The target is the head tail connector.

Target sequence: MATEIQIAACKAYMRVDGDEDDELIGQLCDAAAGYLSAAGAERGKDGSARAAQYDLALWALTLHYYDHRDAVGTEAPLPLGVRPIITQLKLTRPTQT

Starting binder sequence: SKDLAGYEADLIDVVKAVAAAKTKKEGRKLVKDATKLLKKVIATVKKKNGGSLTLDAEATVLLFQTNLAGLSAQVEERLPNQ

Predicted complex (target, then binder):
């Protein structure tokens, strides 16, 4: 679930001032994290290069959902550049079995 | 004329190739390919926007730059010298 720290980071990336949309942004950040998890993109350890890549993809997806609130869960294309990051994170996952 | 979506698809191919690479030499060659793609993305964004900086243009470049940095780190940290 999105923390206050995660919401603040999303807002900084999105250039949103104030806190009127904090609950909405938190819900959209949770949806973005769910998308990344379903795609096999796990964040990794805080402070790692992997975490930095993951966070940028998370913030970009959150902004995408924020800008397209009426299209959430539809066929809107992902932001350019997100798919290659997801692909790298998926392919560099620790061995599962 | 390739567009940004085409460069993104090419970068996905490079990402997959880096994951399959066996040595730093192979990986570094692929990172050079990704660097060329990034230069093309930057040039395309500048041409498309008439040199102006928009939020979408900056975000697109940042996403490609971050992926390149991740690929370079993967090669240097995880692949052997061979």
């Amino acid at each position: 679930m999105a923390t206050e720290i995660q919401i603040a980071a999303c807002k900084a990336y999105m250039r949103v001032d104030g806190d009127e949309d904090d609950e909405l942004i938190g819900q959209l950040c949770d949806a973005a994290a769910g998308y990344l998890s379903a795609a096999g993109a796990e964040r990794g350890k805080d402070g790692s290069a992997r975490a930095a890549q993951y966070d940028l993809a998370l913030w970009a997806l959150t902004l995408h959902y924020y800008d397209h609130r009426d299209a959430v869960g539809t066929e809107a294309p992902l932001p350019l550049g997100v798919r290659p990051i997801i692909t790298q994170l998926k392919l560099t996952r620790p061995t599962q079995t | 004329s390739k567009d940004l979506a085409g460069y993104e698809a090419d970068l996905i191919d490079v990402v997959k190739a880096v994951a399959a690479a066996k040595t730093k030499k192979e990986g570094r060659k692929l990172v050079k390919d990704a660097t060329k793609l990034l230069k093309k993305v930057i040039a395309t964004v500048k041409k498309k926007n008439g040199g102006s900086l928009t939020l979408d243009a900056e975000a697109t470049v940042l996403l490609f730059q971050t992926n390149l940095a991740g690929l370079s780190a993967q090669v240097e940290e995880r692949l052997p010298n061979q």

All structures and binding effects here come from computation, not from measurement.

Problem: The binder's Leu63, on helix 3, nestles among the target's Leu56, Ala60, Gly81, Val82 and Ile85, while its Arg78 grazes target Thr92. How should a candidate with Leu63→Ser and Arg78→Thr rank against the starting design?

Solution: Far below it in predicted binding, so the starting design remains the current lead. The candidate has no reliable pose. Small, polar serine probably leaves a hydrophobic patch unfilled, though neither substitution is tested alone.

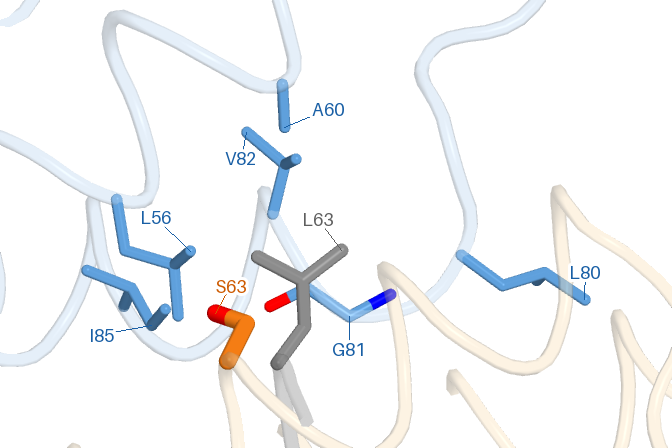
Leu63→Ser, laid onto the earlier design's pose near target Leu56, Ala60, Val82 and Ile85, with the old side chain gray, the new one orange and target residues blue. Throughout, dashed lines are the polar contacts of just the one model drawn; only those that persist from model to model count as bonds in the text.

Problem: On binder helix 1, Glu8 touches the target's Leu80 and Pro84, hydrogen-bonds to its Gly81 backbone and forms a salt bridge with its Arg83. Binder Val15 meets target Thr87 and Gln88. Evaluate Glu8→Asp with Val15→Ala: better, worse or equivalent?

Solution: Equivalent, by prediction, and the lead stays. Asp8 loses the salt bridge and Ala15 loses Gln88, but new hydrogen bonds from binder Asn67 to the target's backbone may compensate.

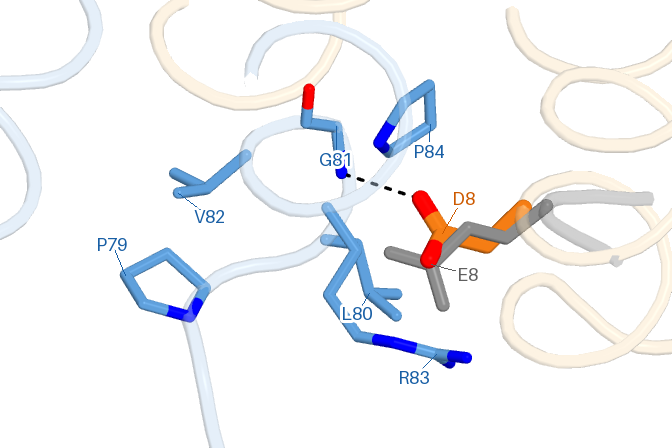
Glu8→Asp with target Leu80, Gly81, Arg83 and Pro84.

Problem: Binder Ile12 rests against the target's Arg83 and Pro84. Does the Ile12→Glu candidate hold the target more tightly?

Solution: Seemingly not; its predicted grip stays similar, and it is set aside. Glu12 keeps those contacts and hydrogen-bonds to target Thr87, perhaps just repaying the cost of partly burying a charge.

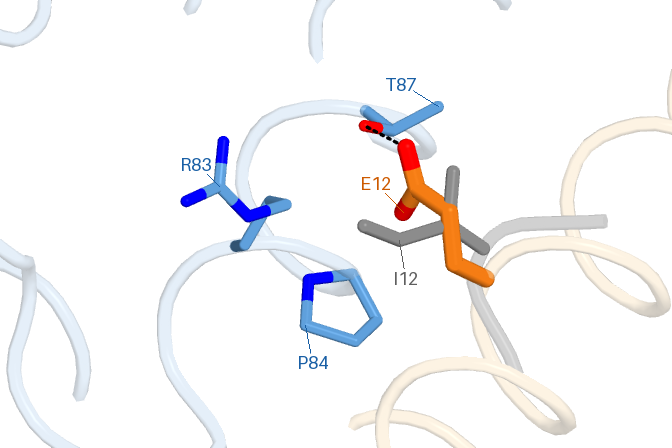
Ile12→Glu with target Arg83, Pro84 and Thr87.

Problem: Binder Ala5 brushes target Leu80, and binder Leu11 touches target Pro84. Is a candidate with Ala5→Glu and Leu11→Ala predicted to bind better?

Solution: Yes, predicted better, and it becomes the current lead. Both positions keep their contacts, while binder Glu8 and Val15 settle against target Arg83 and Pro84, respectively. Less bulk may let helix 1 sit more snugly, but the credit belongs to the pair.

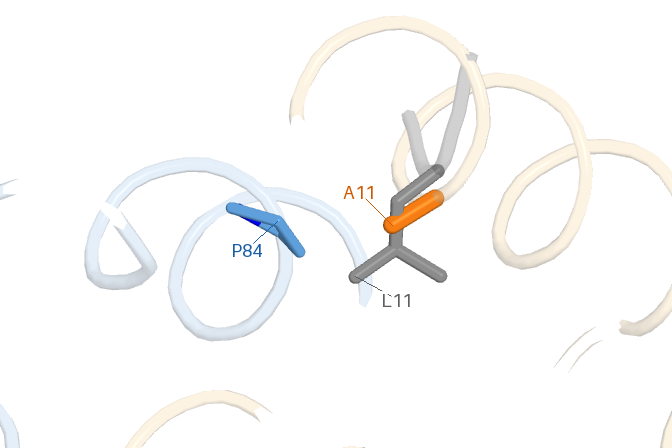
Leu11→Ala with target Pro84.

Problem: Binder Leu71 lies against target Gln88. Explain what Leu71→Phe does to binding.

Solution: It impairs predicted binding and is dropped. Phe71 still touches Gln88, but binder Gly70 loses its backbone hydrogen bond to that residue and binder Asn67 gains one. The rigid ring may fit this polar spot awkwardly.

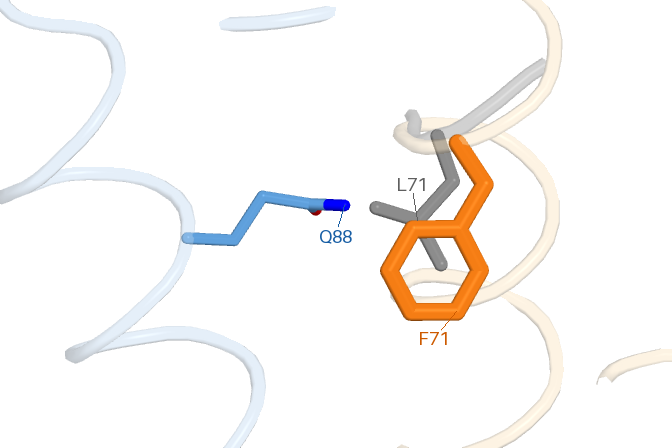
Leu71→Phe with target Gln88.

Problem: Binder Ala59 just reaches target Tyr13, and binder Thr66 sits against target Gln53 and Leu56. How should Ala59→Val with Thr66→Ser rank against the current lead?

Solution: Below it in predicted binding, so the lead holds. Val59 meets Tyr13 more fully, but Ser66 only skims its partners. Losing threonine's methyl group may be the cost, though the substitutions are not separated.

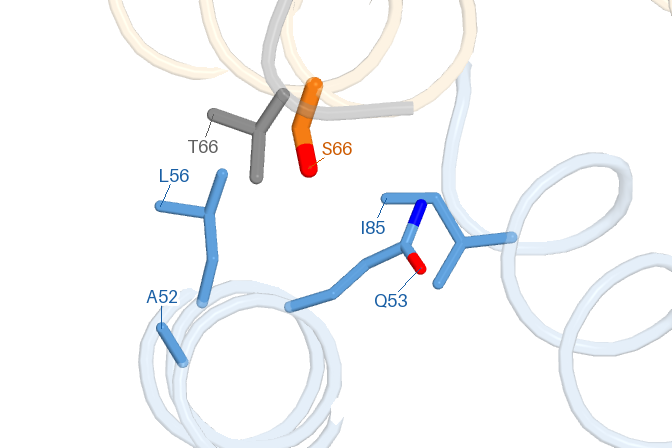
Thr66→Ser with target Ala52, Gln53, Leu56 and Ile85.

Problem: Binder Glu8 engages the target's Leu80, Gly81, Arg83 and Pro84, and binder Leu63 its Leu56, Ala60, Gly81 and Val82. Evaluate Glu8→Gln with Leu63→Gln: better, worse or equivalent?

Solution: Far worse, by prediction, and it is discarded. Gln8 loses the salt bridge, the Gly81 hydrogen bond and Pro84. Gln63 bonds to the Gly81 backbone but leaves Ala60 and Val82. As with serine, polarity at 63 is a likely but unisolated cause.

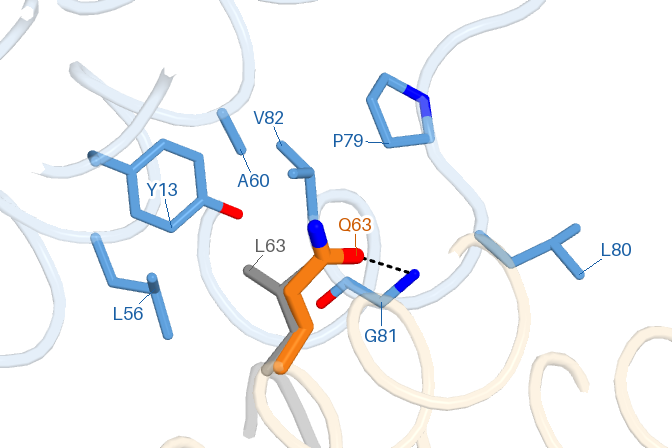
Leu63→Gln with target Leu56, Ala60, Gly81 and Val82.

Problem: Binder Asn67 hydrogen-bonds to target Gln53 and Gln88 and touches target Pro84 and Ile85. Does the Asn67→Gln candidate hold on more tightly?

Solution: Seemingly not; its predicted grip loosens, and the lead stands. Gln67 loses the Gln53 bond, and several helix 1 contacts slip. The longer amide may fit less well in this particular design.

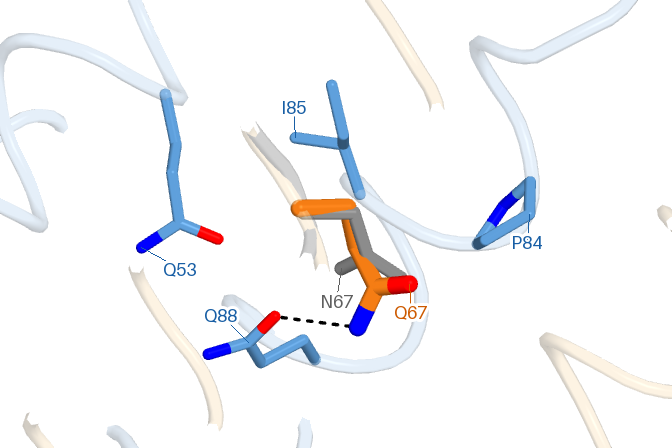
Asn67→Gln with target Gln53, Pro84, Ile85 and Gln88.

Problem: Binder Ala59 has only a glancing contact with target Tyr13. Is the Ala59→Arg candidate predicted to be the better binder?

Solution: Yes, predicted better, and it takes over as the current lead. Arg59 lies against the target's Tyr13 and Leu63 and hydrogen-bonds to the backbone of its Tyr13 and Met14. Arginine's length probably delivers hydrogen-bond donors to carbonyls beyond alanine's reach.

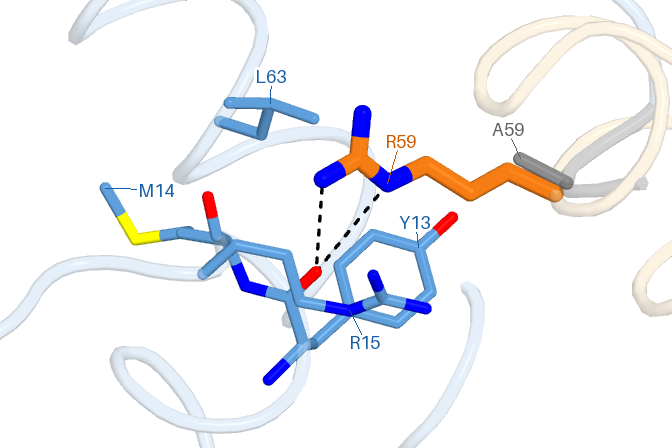
Ala59→Arg with target Tyr13, Met14, Arg15 and Leu63.

Problem: Binder Val15 contacts target Pro84, Thr87 and Gln88. Explain what Val15→Leu does to binding.

Solution: It leaves predicted binding essentially unchanged and is not kept. Leu15 touches the same residues, so the extra carbon apparently finds nothing new to cover.

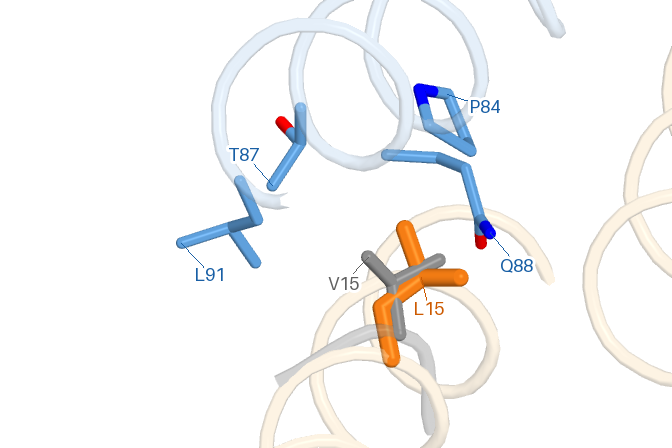
Val15→Leu with target Pro84, Thr87, Gln88 and Leu91.

Problem: Binder Leu71 leans on target Gln88. How should the Leu71→Thr candidate rank against the current lead?

Solution: Level with it in predicted binding, so the lead stays. Thr71 hydrogen-bonds to Gln88, but binder Asn67 and Gly70 lose their bonds to it, suggesting an even trade.

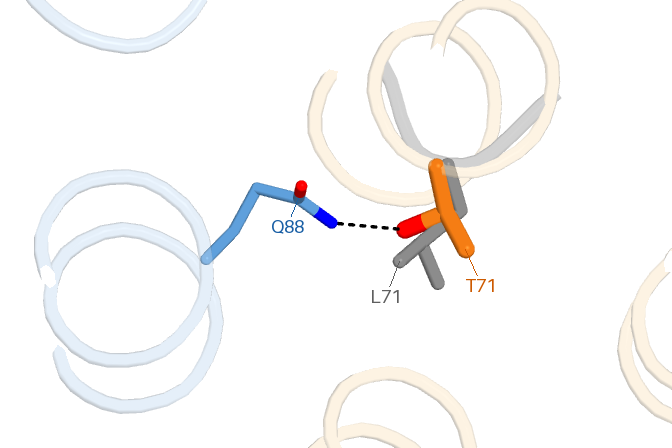
Leu71→Thr with target Gln88.

Problem: In the current lead, binder Glu5 rests on target Leu80. Evaluate Glu5→Asp: better, worse or equivalent?

Solution: Equivalent, as modelled, and Glu5 is retained. Asp5 also reaches Leu80, so side-chain length seems to matter little here.

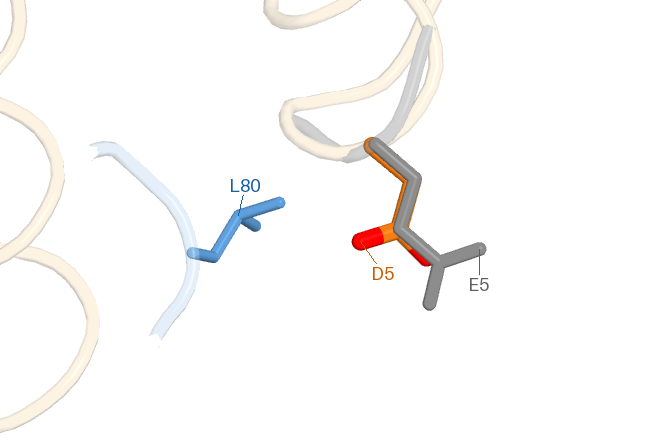
Glu5→Asp with target Leu80.

Problem: Binder Glu5 touches target Leu80, while binder Arg59 engages the target's Tyr13, Met14 and Leu63. Does a candidate with Glu5→Asn and Arg59→Ile hold on more tightly?

Solution: Seemingly not; its predicted grip loosens greatly, and it is dropped. Asn5 keeps Leu80, but Ile59 merely grazes target Leu63. Losing arginine's backbone hydrogen bonds is the likelier cause, although both positions change together.

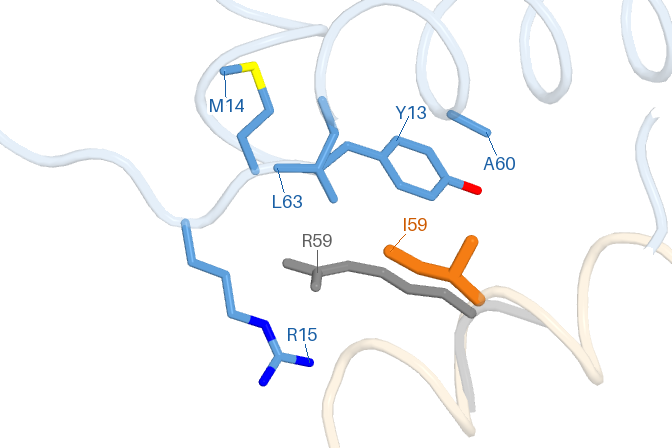
Arg59→Ile with target Tyr13, Met14 and Leu63.

Problem: Binder Glu58 brushes target Arg15. Is the Glu58→Lys candidate predicted to bind better?

Solution: No, predicted comparable, and the lead is unchanged. Lys58 makes no lasting target contact. That a charge reversal matters so little suggests a position facing mostly solvent.

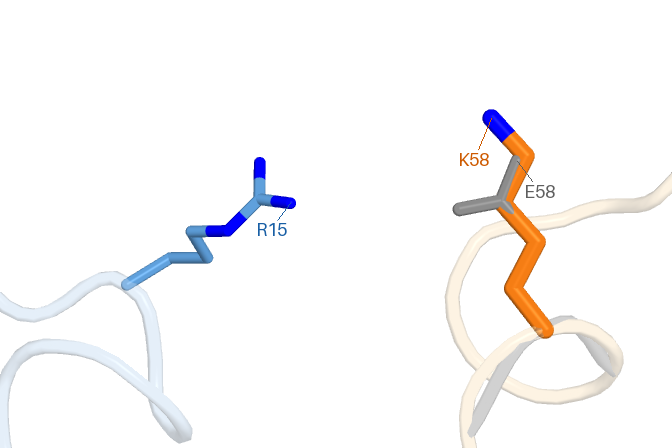
Glu58→Lys with target Arg15.

Problem: Binder Phe64 covers target Gly81. Binder Asn67 touches target Pro84 and Ile85 and hydrogen-bonds to target Gln53, Gln88 and the Pro84 backbone. Explain what Phe64→Leu with Asn67→Gln does to binding.

Solution: It leaves predicted binding about the same and is not adopted. Leu64 still covers Gly81, and Gln67 keeps its packing but bonds only to Gln88. The contacts do not explain why glutamine is now tolerated; Leu64 or the presence of Arg59 might account for it.

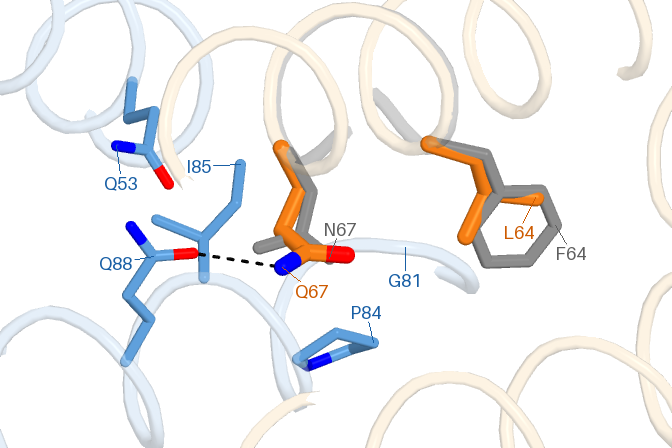
Phe64→Leu and Asn67→Gln with target Gln53, Gly81, Pro84, Ile85 and Gln88.

Problem: Binder Glu58 lies at the edge of contact with target Arg15. How should the Glu58→Asp candidate rank against the current lead?

Solution: Level with it in predicted binding, and the lead remains. Like lysine, aspartate finds no steady partner, again suggesting a peripheral position.

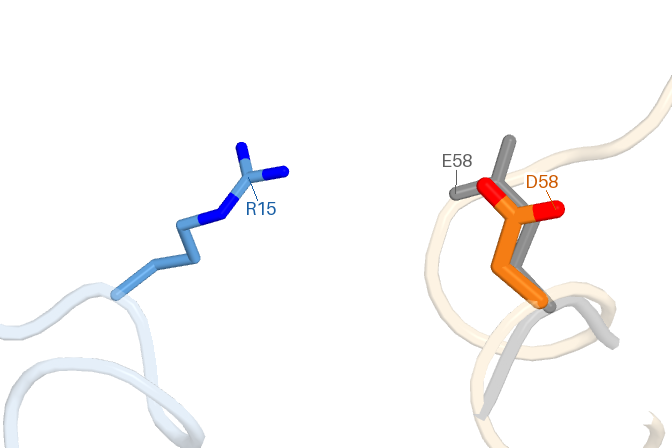
Glu58→Asp with target Arg15.

Problem: Binder Arg59 bonds to the backbone of target Tyr13 and Met14 and touches target Tyr13 and Leu63. Evaluate Arg59→His: better, worse or equivalent?

Solution: Worse, by prediction, so arginine stays. His59 keeps only the packing against Tyr13. Its ring is probably too short to reach the backbone, and this lone substitution supports the value of arginine's hydrogen bonds.

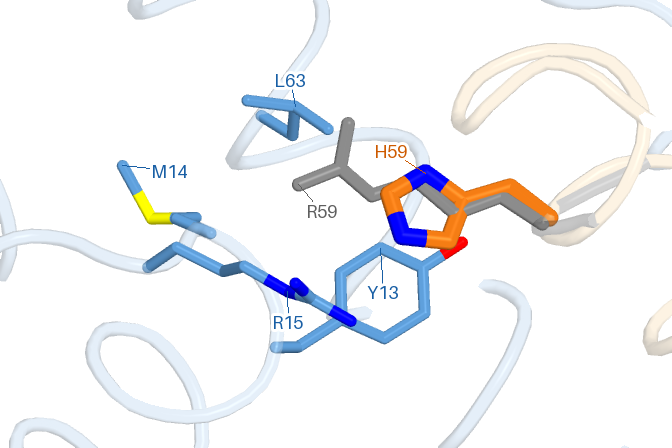
Arg59→His with target Tyr13, Met14 and Leu63.

Problem: Binder Glu5 sits against target Leu80. Does the Glu5→Met candidate hold on more tightly?

Solution: Seemingly not; its predicted grip stays similar, and it is not kept. Met5 touches the same leucine, so neither charge nor hydrophobicity appears decisive here.

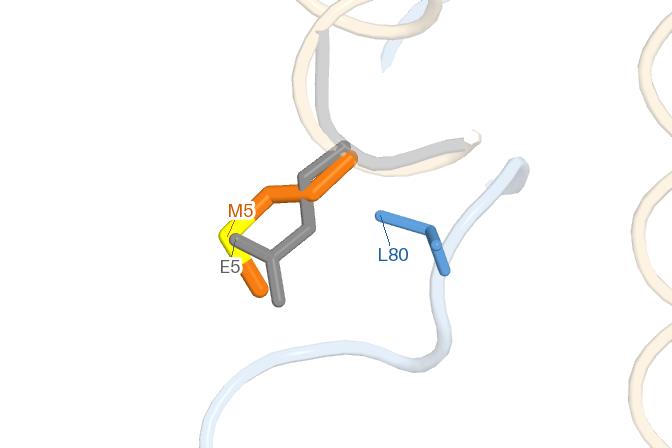
Glu5→Met with target Leu80.

The best design overall carries Ala5→Glu, Leu11→Ala and Ala59→Arg. It has a confidently modelled interface and is predicted to bind far better than the starting design.

Final binder sequence: SKDLEGYEADAIDVVKAVAAAKTKKEGRKLVKDATKLLKKVIATVKKKNGGSLTLDAERTVLLFQTNLAGLSAQVEERLPNQ

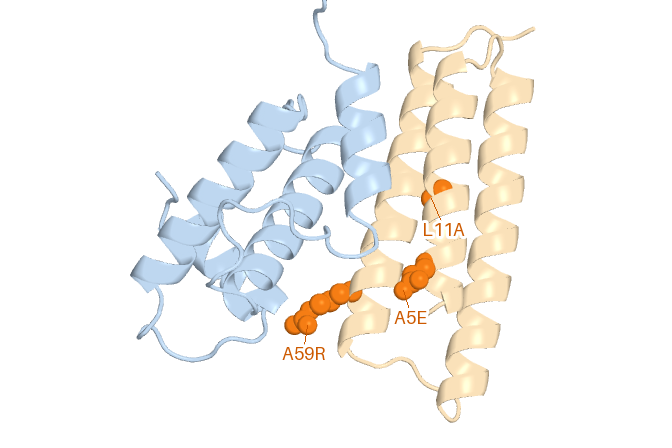
The whole final complex, with the target pale blue, the binder pale orange and side chains that differ from the start as orange spheres.

The predictions favor a binder whose helix 3 carries much of the interface. Position 59 does best with arginine, which reaches the target's Tyr13 and Met14 backbone. Position 63 appears to need a hydrophobic side chain such as leucine against target Leu56, Ala60 and Val82. Threonine at 66 and asparagine at 67, beside target Gln53, are the safer choices, while leucine or threonine suits 71, beside target Gln88.

Helix 1 follows the target from Leu80 to Gln88 and is more forgiving. The predictions favor Glu5 and Ala11 as a pair, with Glu8 retained near target Arg83, and they allow some variety at binder positions 5, 12 and 15, as well as 58 on helix 3. They argue against shorter replacements for Arg59, phenylalanine at 71 and, judging from paired substitutions, polar residues at 63.